The target is a HicB family protein from Peribacillus deserti.

Target sequence: MGGEQMPFYQFYALVEPREDAFFVKFPDIKSCFAEGKTRTEAVTLAEDTLGAYLSFCEDERTEIPEPSSESDIEVIQGTSLVQVQVNTDQYKGRTP

Starting nanobody, numbered sequentially along the chain: EVQLVESGGGLVQAGGSLRLSCVASGITLSRFSNAWYRQPPGNERDWVATIILDLPYYADSVKGRFTVSRDNAKNTLYLQMNSLEPEDTATYYCWDYSNDIWGQGTLVTVSS

This is the structural model for those sequences.
Amino acid sequence: MGGEQMPFYQFYALVEPREDAFFVKFPDIKSCFAEGKTRTEAVTLAEDTLGAYLSFCEDERTEIPEPSSESDIEVIQGTSLVQVQVNTDQYKGRTP
Amino acid sequence: EVQLVESGGGLVQAGGSLRLSCVASGITLSRFSNAWYRQPPGNERDWVATIILDLPYYADSVKGRFTVSRDNAKNTLYLQMNSLEPEDTATYYCWDYSNDIWGQGTLVTVSS
Repeated sequence: MGGEQMPFYQFYALVEPREDAFFVKFPDIKSCFAEGKTRTEAVTLAEDTLGAYLSFCEDERTEIPEPSSESDIEVIQGTSLVQVQVNTDQYKGRTP
Repeated sequence: EVQLVESGGGLVQAGGSLRLSCVASGITLSRFSNAWYRQPPGNERDWVATIILDLPYYADSVKGRFTVSRDNAKNTLYLQMNSLEPEDTATYYCWDYSNDIWGQGTLVTVSS
């Protein structure tokens, strides 16, 4: 446990401001997005959706894409880039 | 050809309920994230609900009143709308985020 890897994943997310909301998407993970009233809420929801999605991929043995590096991601004016880290162990058993 | 077709809209009195359906063809909904949006008359399209891997997420304005679900065997996305208010009057669209495909919409009118 100490010094050994956990099932950690890191993916960049794009945060796009909207009129009264923030939309968050993952360039590498087409199934994950979130929207929230504040930047913090939107990013928190995005982290939750990413963790749940990747946990599902592990359970189903679905291939998980390799995360793009920061330099490979186009950041359009008005958007920002955030690195999201999840530990999929924290999402096990959350299926409805 | 990929298509999303909404149905189930109509005229309903405030306090009533409707269930909207969105039938997909050409894609398998369970492989993608799906959402409901609505466009009130003369206004912008607003997010209503999202379903990702059977986990639902809701806009604050509908939380507790609306339920999104998906029947994978029927390849159909649902929106159960309860305790409807006149402010829920809108054209409701289903959206497949991964492919950026929208349905044609179904009109819901809530009268007082």

All structures and binding changes here come from prediction, and none has been measured.

The first mutant is T50K, in the nanobody's CDR2. The starting design has no reliable placement on the target, so T50 has no known partners. Computed binding goes down. The model can't place the lysine version either, which leaves no contacts to explain the drop, and the starting design remains the current lead.

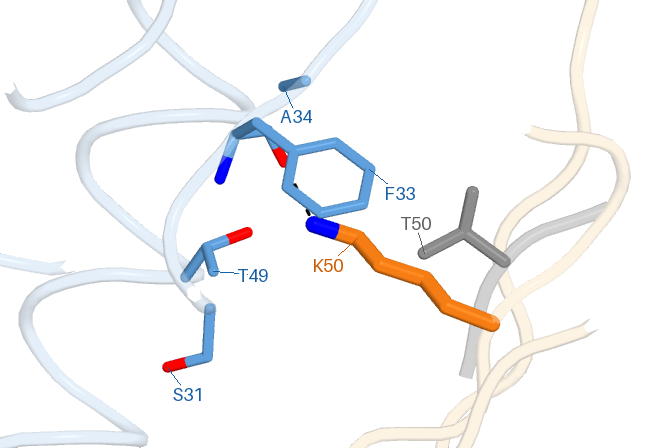
T50K with target S31, F33, A34 and T49, showing the old side chain in gray, the new one in orange and target residues in blue. Dashes in these pictures mark polar contacts in a single prediction; a bond that most other predictions lack is treated as absent in the text.

T50V changes the same threonine, trading its hydroxyl for a methyl while keeping the branched shape. This lowers computed binding too. The docking is still uncertain, so I can't tie the result to any interaction, and T50 stays.

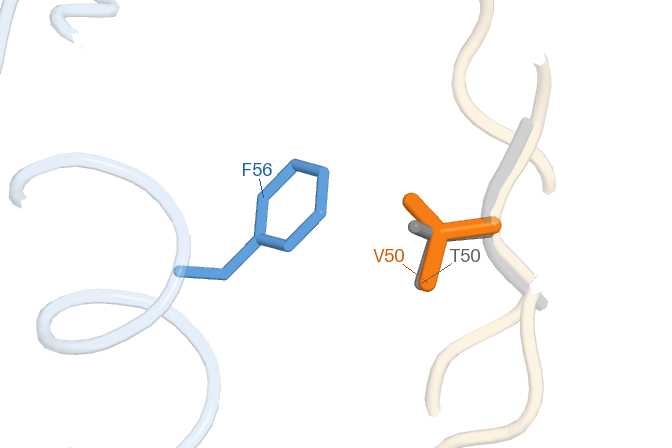
T50V with target F56, the old binder superimposed on the new pose.

L55R puts a long, positive side chain in place of a CDR2 leucine whose partners are also undefined. Computed binding holds about level. The arginine forms a salt bridge with target D48 and rests against A52 and R94, but that brings it close to the positive charge of R94. Attraction and repulsion may roughly cancel. The change isn't kept.

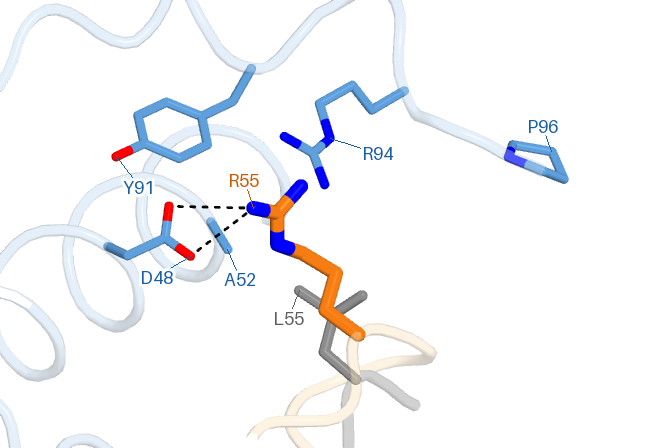
L55R with target D48, A52, Y91, R94 and P96.

Over in CDR3, Y97H swaps a tyrosine with no assignable contacts for a smaller, more polar ring. Down goes computed binding. With neither version docked convincingly, there is no structural explanation to offer, and the current lead is still the starting design.

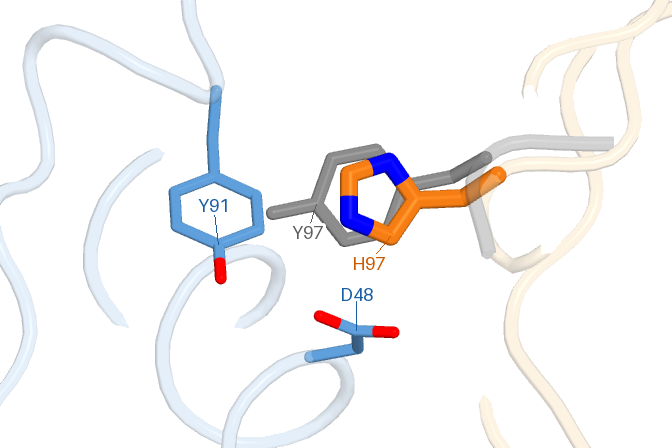
Y97H with target D48 and Y91, the old binder superimposed on the new pose.

Y57W enlarges an aromatic residue in CDR2, again one without established partners. Computed binding goes up sharply, and the complex now has a credible pose. W57 hydrogen bonds to target D48 and lies against T49 and A52, all in a helix. Tryptophan offers a broad face and a ring NH donor, a combination that probably suits small helical side chains next to a carboxylate. This becomes the current lead.

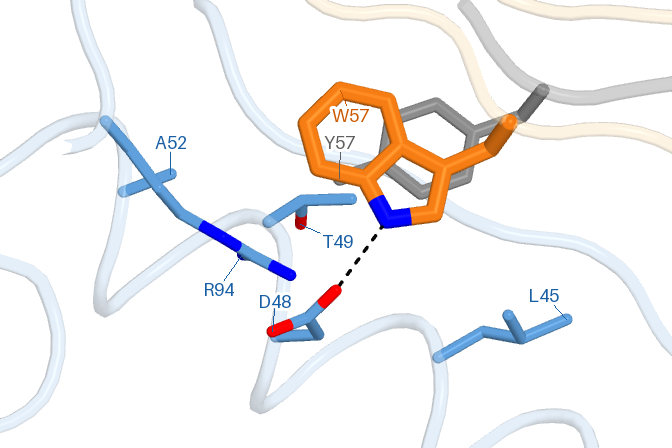
Y57W with target L45, D48, T49, A52 and R94.

With W57 in place, the next mutant is L55F. The leucine here touches only target T95. Computed binding goes up. The phenylalanine reaches target F56 as well as R94, T95 and P96 in the loop at the end of the chain. Its larger, flat ring seems to span the space between helix and loop better than leucine does. L55F is carried forward alongside Y57W.

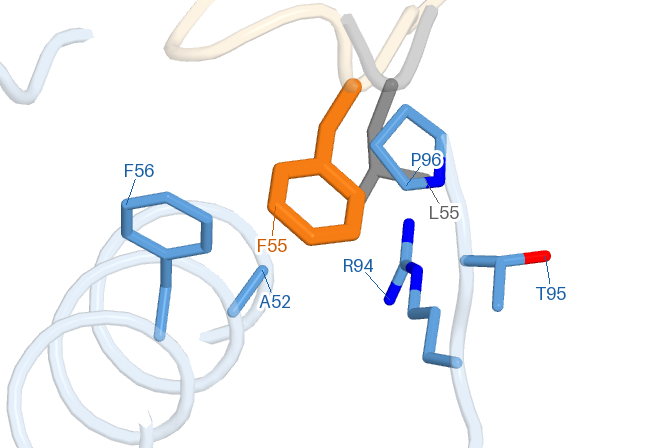
L55F with target A52, F56, R94, T95 and P96.

L53Y changes a CDR2 leucine that sits against two target aromatics, Y53 and F56. The result is a steep fall in computed binding. The tyrosine keeps F56 but loses the target's Y53. Elsewhere, binder W57 picks up target L45 and binder Y97 picks up K30, while a salt bridge from binder D46 to target K37 disappears. Those scattered shifts suggest that the longer, polar-tipped ring fits poorly and nudges the whole nanobody. L53 stays.

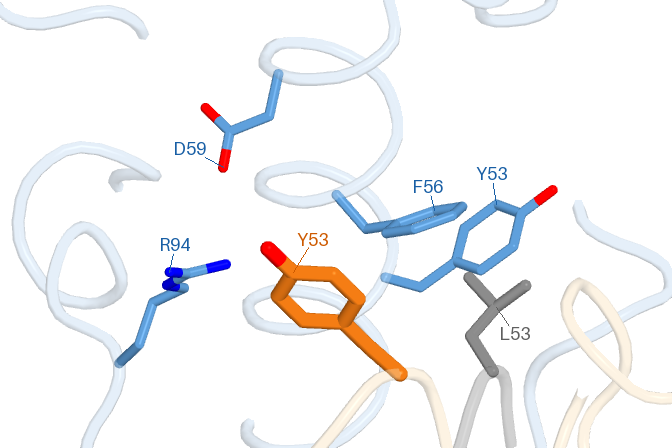
L53Y with target Y53, F56, D59 and R94.

D54E and F55L come as a pair. In the current lead, D54 touches target P96, and F55 contacts F56, R94, T95 and P96. Computed binding goes down a long way. E54 still meets P96, but L55 only grazes A52 and T95. Binder R31 gains target F56, and binder I52 loses target S31. Losing the ring is a plausible contributor, given the earlier comparison of leucine and phenylalanine, though the share due to D54E is unknown. Neither change is kept.

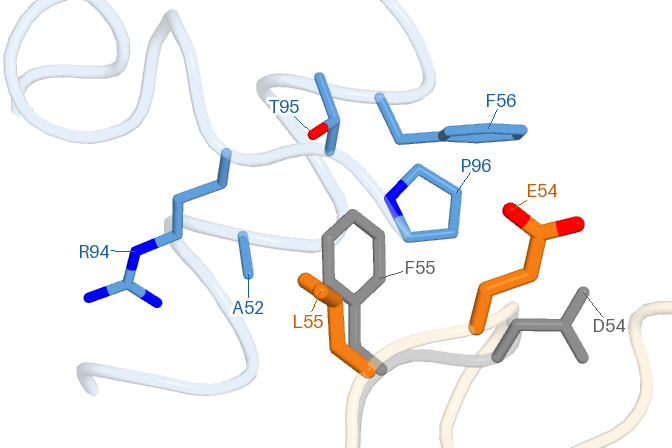
F55L and D54E with target A52, F56, R94, T95 and P96.

Another double mutant combines F32N in CDR1 with S98E in CDR3. F32 has no consistent contact with the target, and S98 just brushes target K30. Together they send computed binding up. N32 has no regular partner either, while E98 hydrogen bonds to target S31. That serine also gains contact with binder Y97 and loses it with binder I52. The new hydrogen bond is an appealing explanation, but F32N could act indirectly on the shape of CDR1, and neither change is tested alone. Both join the current lead.

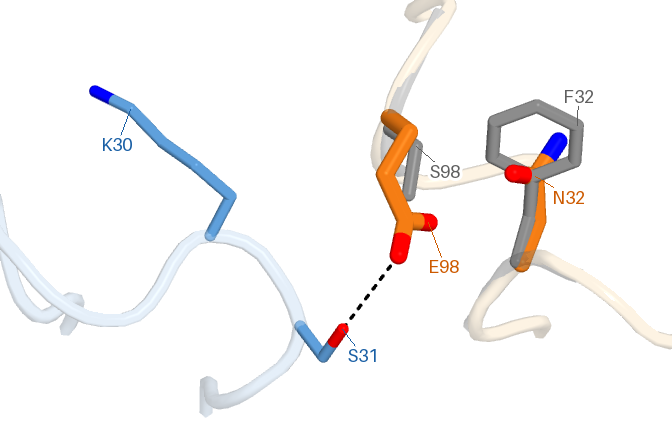
S98E and F32N with target K30 and S31.

W57Y restores the original tyrosine in this newer background. The tryptophan it replaces hydrogen bonds to target D48 and makes close contact with D48, T49 and A52. Computed binding goes down. Y57 touches target L45 and T49, with no hydrogen bond to D48 and no contact with A52. An aromatic ring alone apparently can't match the shape and donor placement of the indole, so W57 is retained.

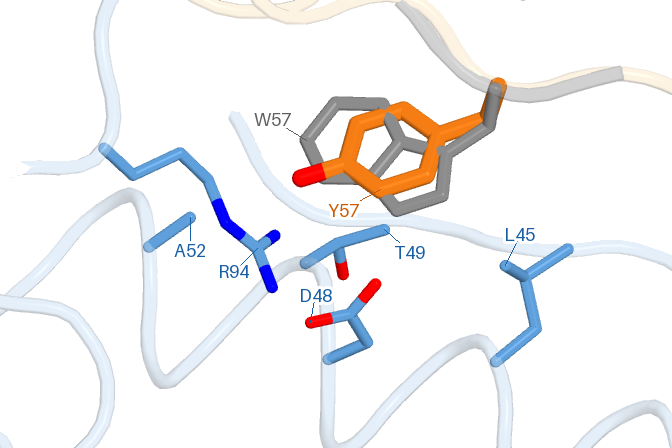
W57Y with target L45, D48, T49, A52 and R94.

W57I puts a branched aliphatic residue on that same patch of target D48, T49 and A52. This time computed binding drops heavily. Isoleucine still touches D48 and T49, but it can't donate a side-chain hydrogen bond and it misses A52. Binder I52 gains target S31, C32 and Y53, while binder A35 loses F33 and binder F55 loses F56 and T95. My reading is that the tryptophan also helps hold the rest of the interface in position. The current lead is unchanged.

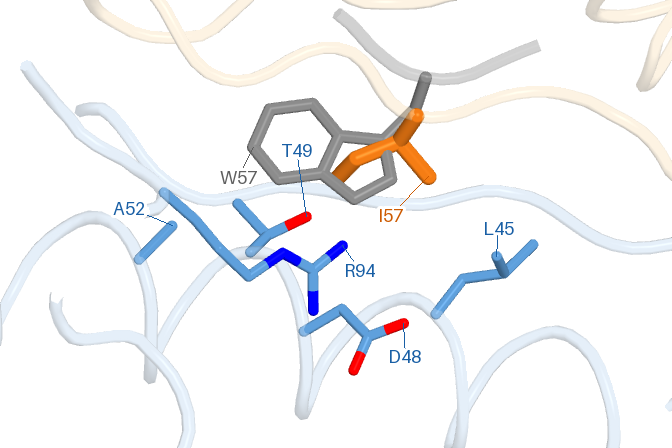
W57I with target L45, D48, T49, A52 and R94.

T50S removes a single methyl from binder T50, which in the current lead rests on F33 in a target strand. Computed binding declines. Serine still touches F33, and binder I52 now does too, but binder W57 gains target L45 and loses its hydrogen bond to D48. The methyl may act as a spacer that keeps CDR2 in register. Since valine and lysine also fared worse in the starting design, both the size and the hydroxyl of threonine may count. T50 stays.

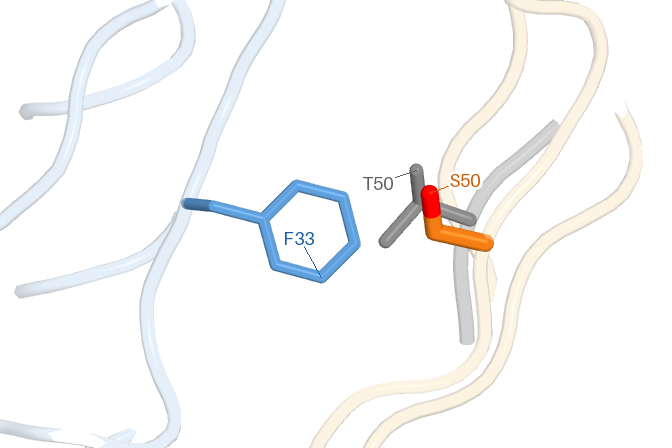
T50S with target F33.

The next mutant pairs T50V with Y97W. Both original residues touch target F33, and binder Y97 also contacts target F23 and S31. Computed binding goes down sharply, and the model no longer settles on a docking arrangement. Altering two residues around the same phenylalanine may spoil the fit there. Valine was already unfavorable in the starting design, though, so the loss can't be pinned on tryptophan. Both changes are dropped.

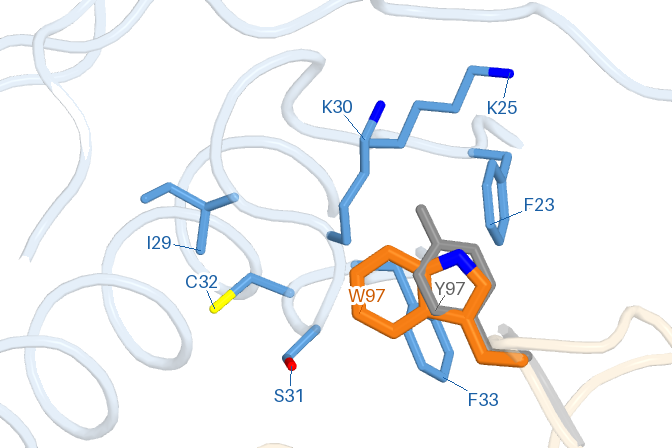
Y97W with target F23, K25, I29, K30, S31, C32 and F33, the variant superimposed on the earlier design's pose.

Y97H comes up again, now in a design where the tyrosine has defined partners in target F23, S31 and F33. There is a large drop in computed binding, and the pose becomes unreliable. Histidine is smaller and more polar, so it probably covers the two target phenylalanines less well. The direction matches its result in the starting design, and Y97 is kept.

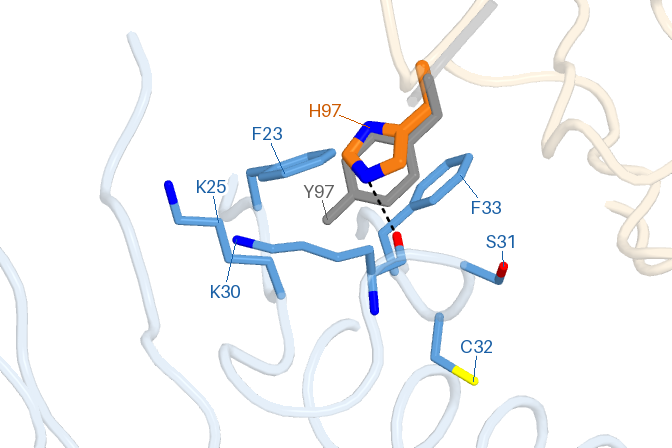
Y97H with target F23, K25, K30, S31, C32 and F33.

W57G removes the side chain that lies on target D48, T49 and A52 and hydrogen bonds to D48. Computed binding falls a long way, leaving no trustworthy placement for the nanobody. Glycine supplies neither the surface nor the ring donor, and it may loosen the backbone too. Along with the tyrosine and isoleucine results, this points to W57 as an anchor, and it stays.

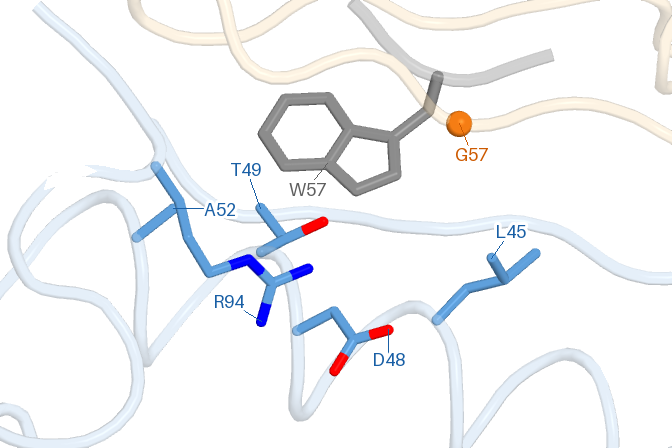
W57G with target L45, D48, T49, A52 and R94.

F55K and Y97F are made together. In the current lead, F55 contacts target A52, F56, R94, T95 and P96, while Y97 contacts F23, S31 and F33. The pair takes computed binding down steeply. K55 holds on to P96 alone, whereas F97 keeps both target phenylalanines and trades S31 for K30. The contacts make lysine the likelier culprit, as it gives up most of the ring's packing and puts a positive charge in the region of target R94. Still, a cost from losing the tyrosine hydroxyl can't be excluded. Neither change is adopted.

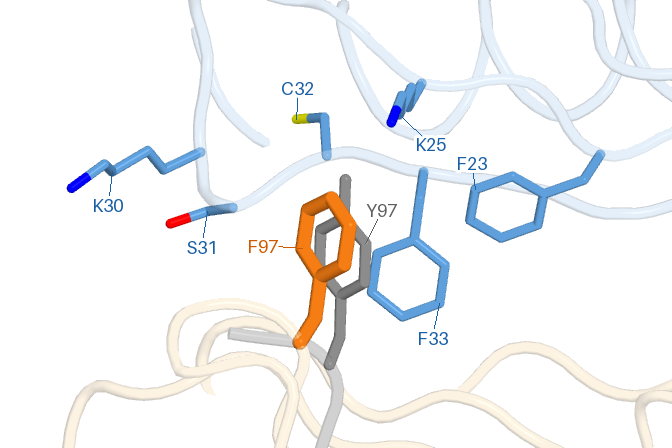
Y97F with target F23, K25, K30, S31, C32 and F33.

S33Y changes a CDR1 serine that hydrogen bonds to the backbone of target S31 and touches target F33. Computed binding goes down by a wide margin, and the docking turns uncertain. A side chain that short has to sit close to the target backbone to make its hydrogen bond, so there is probably no room for a tyrosine ring. S33 is retained.

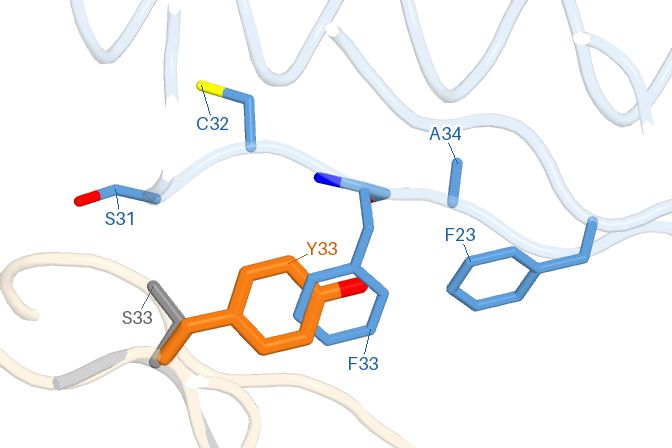
S33Y with target F23, S31, C32, F33 and A34, the variant superimposed on the earlier design's pose.

The best design overall carries F32N, L55F, Y57W and S98E. Its computed binding is far above that of the starting nanobody, and its interface is predicted with confidence.

Final sequence: EVQLVESGGGLVQAGGSLRLSCVASGITLSRNSNAWYRQPPGNERDWVATIILDFPWYADSVKGRFTVSRDNAKNTLYLQMNSLEPEDTATYYCWDYENDIWGQGTLVTVSS

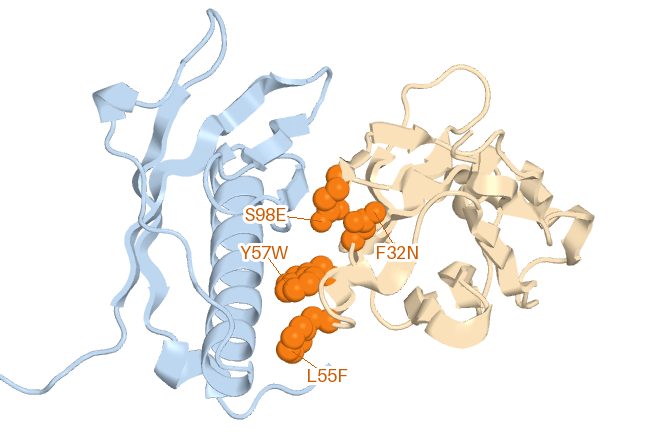
The whole final complex, with the target in pale blue, the binder in pale orange and side chains that differ from the start as orange spheres.

For this target, the predictions favor hydrophobic coverage of two patches, supported by well-placed hydrogen bonds. On the helical patch they favor tryptophan at binder position 57, covering target T49 and A52 and bonding to D48. They also favor phenylalanine at 55, between target F56 and the R94 to P96 loop, and leucine at 53, against target Y53 and F56.

On the strand patch, binder Y97 and W95 cover target F23 and F33, with the small binder residues S33, A35 and T50 fitted around F33. Binder S33 and E98 hydrogen bond to target S31, although E98's predicted benefit is only seen together with N32. Binder framework residues Y37 and W47 add contacts with target E35, but like W95 and A35 they are never varied.

The predictions argue against a smaller residue at 57, tyrosine at 33 or 53, histidine at 97, and serine, valine or lysine at 50. A positive charge at 55 shows no advantage, even when it makes a salt bridge.